The target is a GatB/YqeY domain-containing protein from Actinomycetes.

Target sequence: MIAREIKKRHESADVYAKAGRDELADSERAEISVLERYQPKQLSDEELNALVDRVIKQHEVDGGEVSMKAMGQIMKAATAEAKGTADGKRLSTAVRARLQG

Starting minibinder: SNPVFVGAYDLEDKTVKAIMKKYGSTPAMEEAVNDLVHDFWVIERRFDEAVEALPDPGDEKAIRKLLKEAVELMRGIFLQFLDRMEKLIKQL

Predicted starting complex, target first:
């Protein structure tokens, strides 16, 4: 939920900045800095790829098909294992690379 | 996953492969594909969350209504993807 709050405050800061309300934009950015202190450290690309490989291997061991047909199941498992250390776009891009590559 | 989502992922995979086979791939085309794949997952995740939030998670009528909404969103996203790819292909 910290990541969702950060996203919302980024959007608010952008709106304030476009409206010429720089003081309010700076206030939102200050709150973002506090939230980032409590956000989990983000995985490196190597750590992310290792996580995705592990999730896909477990899916295969469980008898699942390793293909884009299983995207939803694999993403559900990968999202749970990541525990907020990788955003959804980054995670789905890595999963796609493994399932299509 | 509901068979609709399984099918949607399969459709996007086959479509992407056909396009890349004929036209090759550029970084912009890969970005468009990554956006599509992510957007389909977001729709499935929102569907799962909406089903979990139902007063009765076994209400098949409510679930079918949510699924219809998810399918409509996926259709729109896929059409936007095709338009984006057409423009990128014109730039080759």
């Amino acid at each position: 939920m910290i990541a969702r709050e950060i996203k919302k405050r980024h959007e608010s800061a952008d709106v304030y900045a476009k409206a010429g309300r720089d003081e309010l934009a700076d206030s939102e950015r200050a709150e973002i800095s506090v939230l980032e202190r409590y956000q989990p450290k983000q995985l490196s690309d190597e750590e992310l790829n290792a996580l995705v490989d592990r999730v896909i291997k477990q899916h295969e061991v469980d008898g699942g098909e390793v293909s884009m047909k299983a995207m939803g199941q694999i993403m559900k498992a990968a999202t749970a294992e990541a525990k907020g250390t990788a955003d959804g776009k980054r995670l789905s891009t890595a999963v796609r690379a493994r399932l299509q590559g | 996953s509901n068979p609709v989502f399984v099918g949607a992922y399969d459709l996007e995979d086959k479509t992407v492969k056909a396009i890349m086979k004929k036209y090759g791939s550029t970084p912009a085309m890969e970005e468009a594909v990554n956006d599509l794949v992510h957007d389909f997952w977001v729709i499935e995740r929102r569907f799962d969350e909406a089903v979990e939030a139902l007063p009765d998670p076994g209400d098949e009528k409510a679930i079918r209504k949510l699924l219809k909404e998810a399918v409509e969103l996926m259709r729109g996203i896929f059409l936007q993807f095709l338009d984006r790819m057409e423009k990128l292909i014109k730039q080759l």

Every structure and binding outcome here is a computed prediction, not a measurement.

Step 1 makes two mutations in the binder's second helix, D35L and H38F. The starting design has no reliable placement on the target, so neither Asp35 nor His38 has known partners. The pair is expected to hurt binding. The more hydrophobic variant cannot be placed either, and the starting design remains the parent sequence, meaning the best so far, on which each step builds.

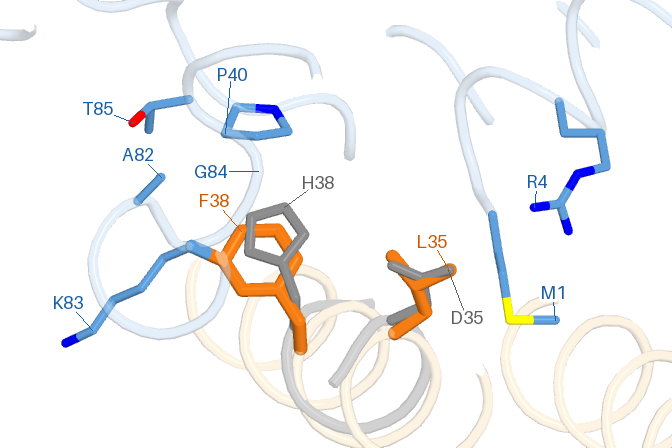
D35L and H38F, with old side chains gray, new ones orange, and target residues blue, including Met1, Arg4 and Lys83. The close-ups each come from a single predicted structure, whose polar contacts are dashed; the text goes by what most predictions agree on, which may be fewer bonds.

Step 2 tries N34Q, lengthening a helix 2 amide whose partners are likewise unknown. Predicted binding stays about the same. The binder still has no settled position, and Asn34 is retained.

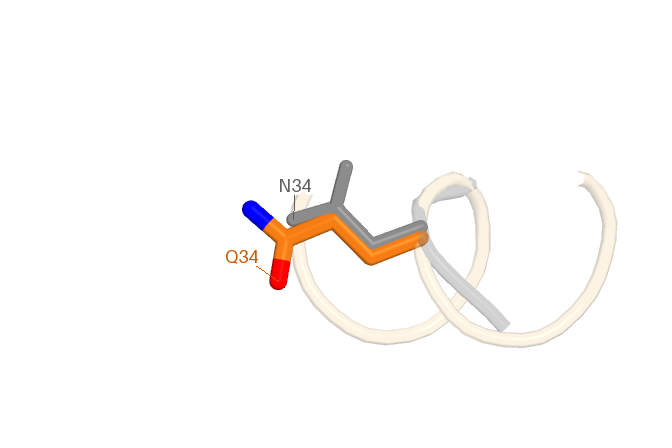
N34Q, with no target residue close enough to draw.

Step 3, V37L, enlarges a hydrophobic side chain on the same helix, again without contacts to go on. This is expected to hurt. With the placement still uncertain, the interface offers no explanation, and Val37 stays.

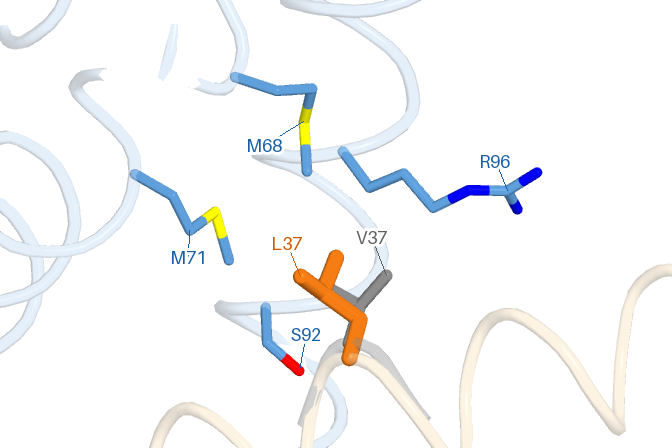
V37L with target Met68, Met71, Ser92 and Arg96.

Step 4 returns to the binder's His38, its partners still undefined, with H38S. Trading the ring for a small hydroxyl group is expected to hurt. No dependable complex emerges to show why, and the histidine is kept.

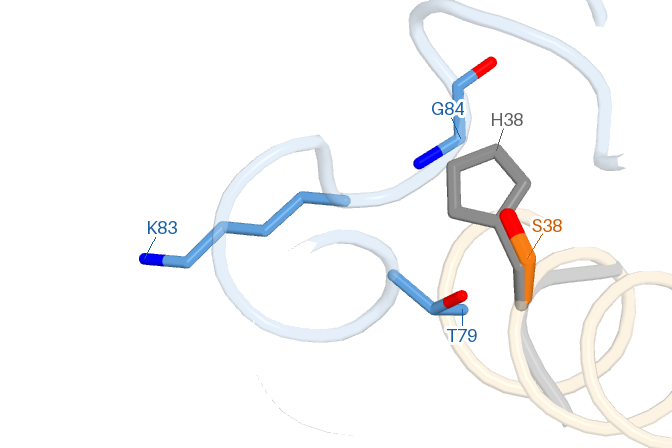
H38S with target Thr79, Lys83 and Gly84.

In step 5, V33I adds a carbon to another helix 2 residue with no assignable contacts. It is expected to make little difference. The docking remains unresolved, and the parent sequence is unchanged.

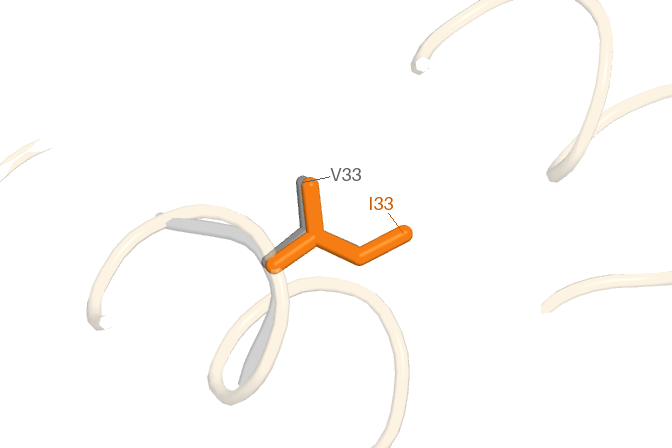
V33I, with no target residue within drawing range.

Step 6 is E31D, which shortens an acidic helix 2 side chain in the still unplaced binder. The mutation is expected to help, and it joins the parent sequence. The binder now takes a defined position, although Asp31 makes no consistent contact with the target. The effect is therefore probably indirect.

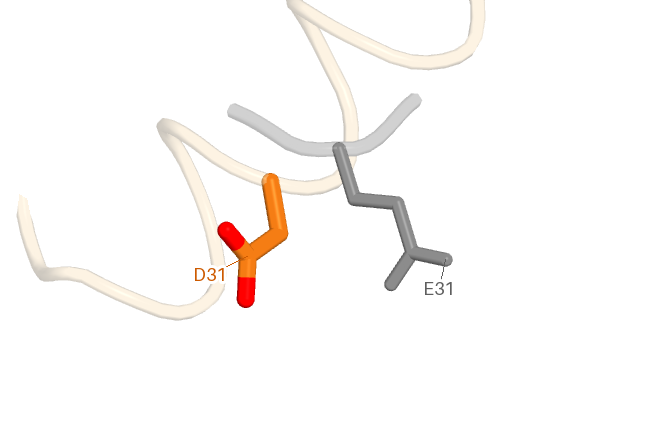
E31D, with no target residue near enough to show.

Step 7 makes R46H further along helix 2, where Arg46 has no stable partner on the target at this stage. It is expected to hurt badly, so arginine stays. The defined binding position is lost. A long, positive side chain may matter here, but the parent's contacts do not show how.

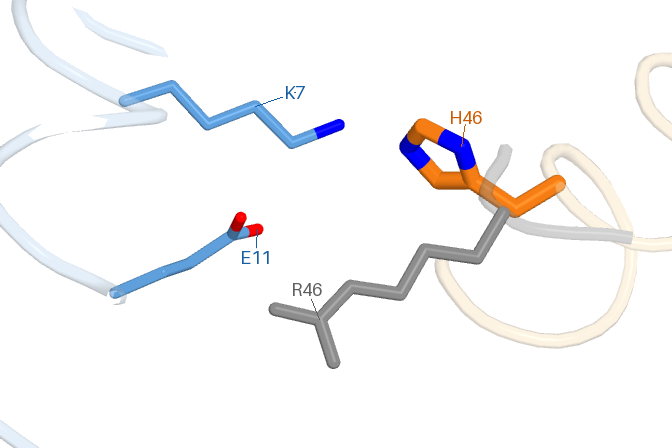
R46H with target Lys7 and Glu11.

Step 8 combines V6I in helix 1 with R45Q in helix 2. Val6 rests against target Lys69, while Arg45 has no lasting contact. Together the mutations are expected to hurt, and both are dropped. The placement becomes uncertain, which could reflect extra bulk beside Lys69, the lost positive charge, or both.

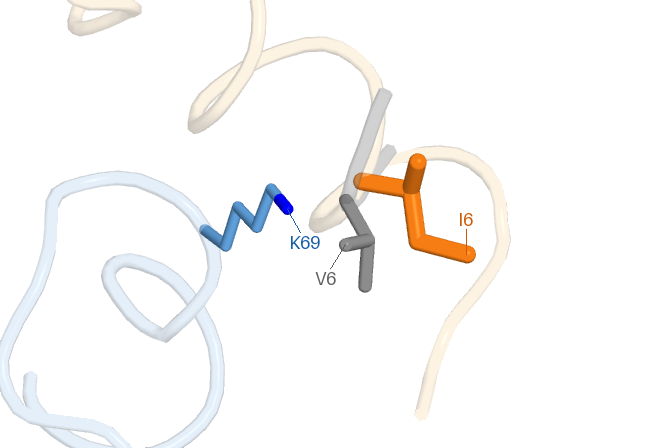
V6I with target Lys69.

Step 9, W41V, replaces a helix 2 tryptophan that lies against target Gly72, Met75 and Lys76. The swap is expected to hurt and is not kept. The variant has no reliable docking. A glycine in a target helix leaves room for a broad ring to lie close, and valine is probably too small to cover that patch.

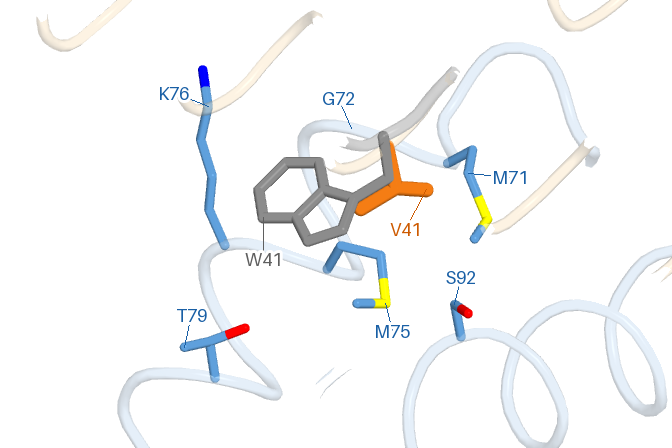
W41V with target residues including Gly72, Met75 and Lys76.

Step 10 moves to helix 3 with A70S, at a residue that does not consistently touch the target. Serine is expected to hurt, so Ala70 remains. The complex becomes poorly defined. Serine is more polar and less helix-favoring than alanine, so it may unsettle the binder's own fold.

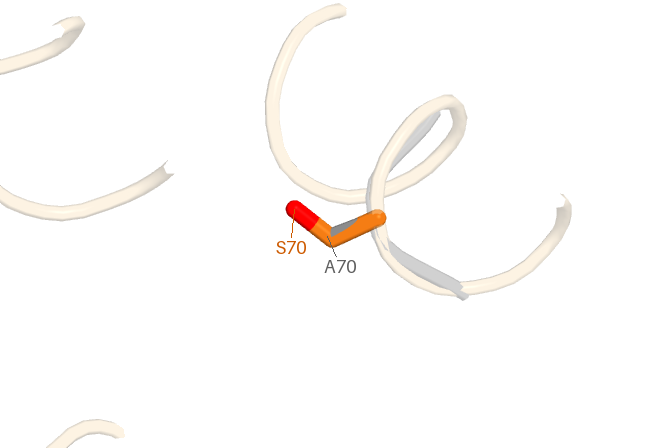
A70S, with no target residue close enough to appear.

Step 11 introduces G76P, also in helix 3, where Gly76 has no regular target contact. This is expected to help a great deal, and the parent sequence now carries E31D and G76P. Pro76 has no steady partner either, but binder His38 gains contact with target Gly88, while binder Glu12 stops resting on target Met68. Proline restricts the backbone and often bends a helix, so it may subtly change how the binder sits.

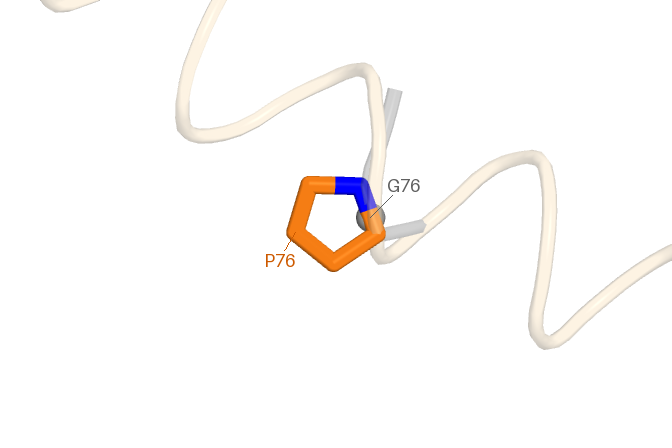
G76P, with no target residue in drawing range.

Step 12 tests Q80A on the same helix, where Gln80 makes no persistent contact with the target. It is expected to hurt severely, and the parent sequence stands. Ala80 gains no contact, and the salt bridge between binder Glu44 and target Lys76 disappears. That suggests a change away from the interface can shift helix 2 against the target.

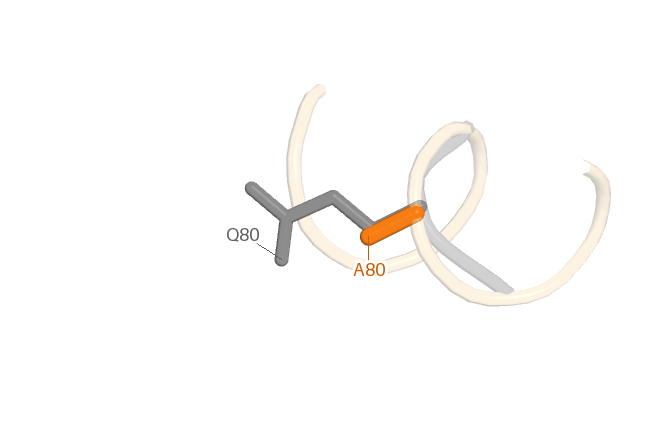
Q80A, with no target residue near enough to draw.

Step 13 pairs D13F in helix 1 with E44Y in helix 2. Asp13 sits against target Met68 and hydrogen-bonds to Gln100, while Glu44 forms the salt bridge to target Lys76. The combination is expected to hurt greatly and is discarded. The binder can no longer be placed with confidence. Aromatic rings probably cannot replace these polar interactions, though the two effects cannot be separated.

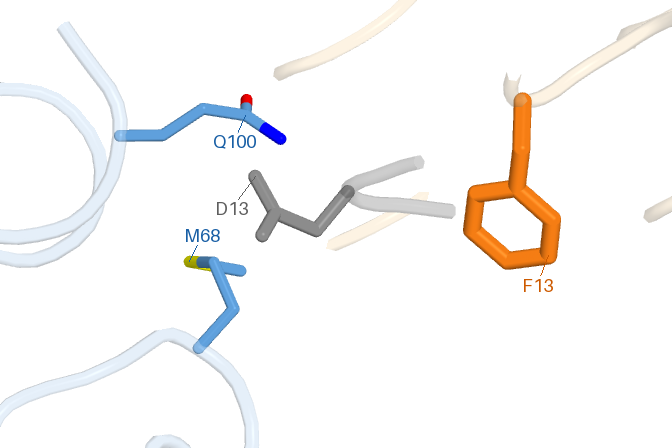
D13F with target Met68 and Gln100.

In step 14, E12D shortens a helix 1 glutamate that hydrogen-bonds to target Gln100. Though the charge is preserved, it is expected to hurt a lot and is not adopted. No clear binding position survives. The shorter side chain may put its charge in an awkward spot, or aspartate may support the helix less well.

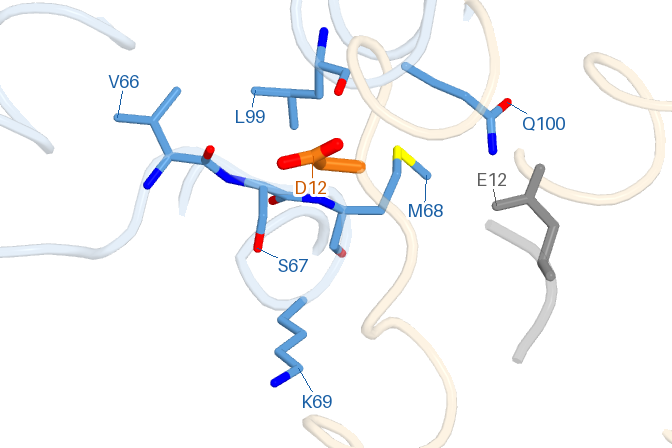
E12D with target residues including Met68, Lys69 and Gln100.

Step 15, E30R, reverses the charge of a helix 2 residue that forms a salt bridge with target Arg96. The reversal is expected to hurt heavily, so Glu30 stays. The docking becomes unreliable, plausibly because an attractive pair has become two arginines that repel each other.

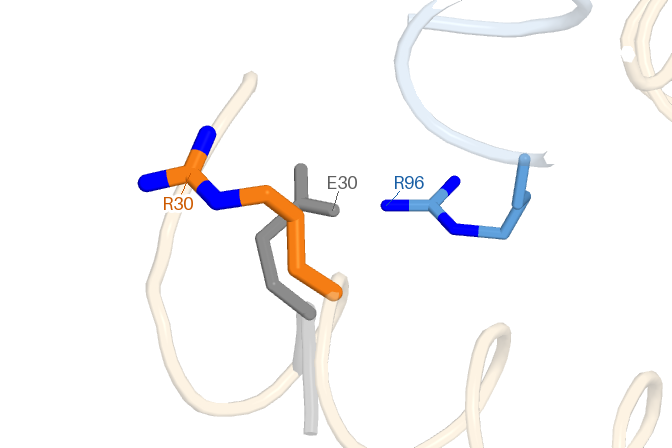
E30R with target Arg96.

Step 16 makes D48Y toward the other end of helix 2, where Asp48 forms a salt bridge with target Lys76. This too is expected to hurt badly and is set aside. The binder loses its defined position, perhaps because tyrosine removes the charge pairing while adding bulk.

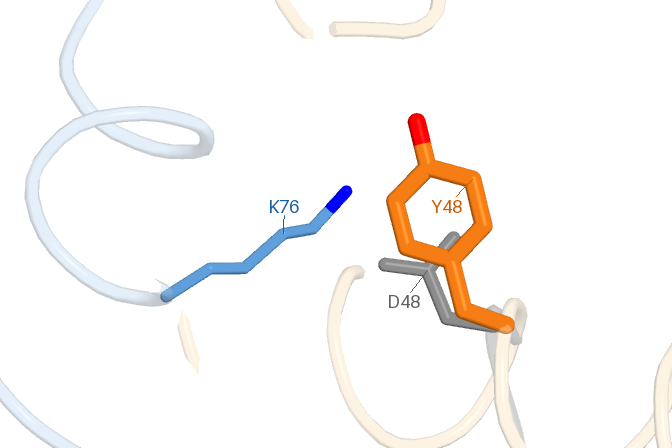
D48Y with target Lys76.

Step 17 combines E12I in helix 1 with Q80A in helix 3. Glu12 hydrogen-bonds to target Gln100, and Gln80 has no stable target partner. The pair is expected to help, and both mutations enter the parent sequence. Ile12 only grazes Gln100, but binder Asp13 gains a backbone hydrogen bond to that residue. Binder His38 also now touches and hydrogen-bonds to target Glu11.

Since Q80A alone is strongly unfavorable in the same parent, E12I accounts for the turnaround when Ala80 is present, although it is never tested by itself. The Glu12 hydrogen bond appears dispensable here. The trouble with E12D may therefore lie in aspartate itself, while an uncharged isoleucine may let helix 1 settle more comfortably.

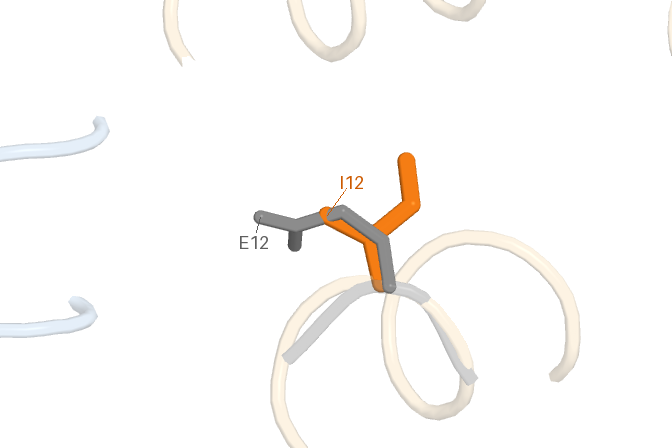
E12I, with no target residue close enough to show.

Step 18 makes N34Y and V42K in helix 2. Asn34 lies against target Thr93 and hydrogen-bonds to Arg96, while Val42 touches target Glu11 and Val15. These mutations are expected to hurt severely, and neither is kept. The variant has no trustworthy placement. Tyrosine may crowd a polar contact, and lysine may suit the nonpolar Val15 poorly despite the nearby glutamate, but either could be responsible.

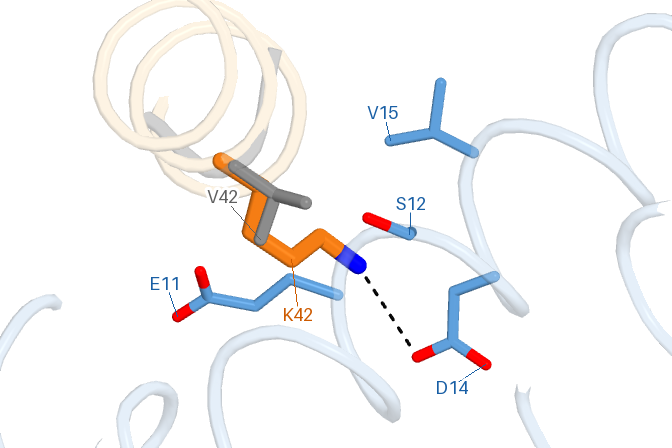
V42K with target Glu11, Ser12, Asp14 and Val15.

The best design overall is the one from step 17, carrying E12I, E31D, G76P and Q80A. Its interface is confidently modelled, and it is predicted to bind far better than the starting design.

Final sequence: SNPVFVGAYDLIDKTVKAIMKKYGSTPAMEDAVNDLVHDFWVIERRFDEAVEALPDPGDEKAIRKLLKEAVELMRPIFLAFLDRMEKLIKQL

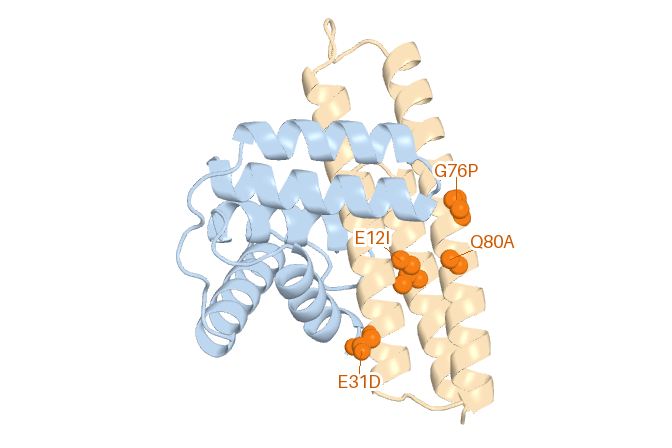
The whole final complex, with the target pale blue, the binder pale orange, and side chains that differ from the start as orange spheres.

Against this target, the predictions favor a binder whose second helix carries most of the interface, with hydrophobic residues in the middle. Binder Trp41 covers target Gly72, Met75 and Lys76, and Val37 meets target Met68, Met71 and Arg96. Binder Val42 and Ile43 both rest on target Val15. The large ring is preferred to valine at 41, while valine is preferred to leucine at 37, though that comparison comes from the unplaced starting design.

Around that center, the favored side chains are polar and complement the target's charges. Binder Glu30, Asp35, Asp39 and Glu49 pair with target Arg96, Lys89, Lys18 and Lys8, respectively, and binder Arg45 and Arg46 pair with target Glu11 and Glu28. Binder Asn34 hydrogen-bonds to target Arg96, and binder His38 links target Glu11 with the backbone of Lys89.

The other helices add support. From helix 1, Val6 and Asp10 touch target Lys69, Tyr9 lies on target Met71 and Gly72, and Asp13 hydrogen-bonds to target Gln100. From helix 3, Leu73 meets target Tyr16 and Ala19, and Pro76 now reaches Ala19 too. The retained mutations make little direct contact and probably work by positioning these other residues.

The predictions thus favor keeping binder Asp31 and Pro76, and using Ala80 together with Ile12. They argue against reversing the charge at 30, or placing aspartate at 12, histidine at 46 or serine at 70. They also disfavor every tested variant that puts a new aromatic side chain in place of a polar one at the interface. That includes variants at Glu44 and Asp48, even though their earlier salt bridges to target Lys76 are not among the final contacts.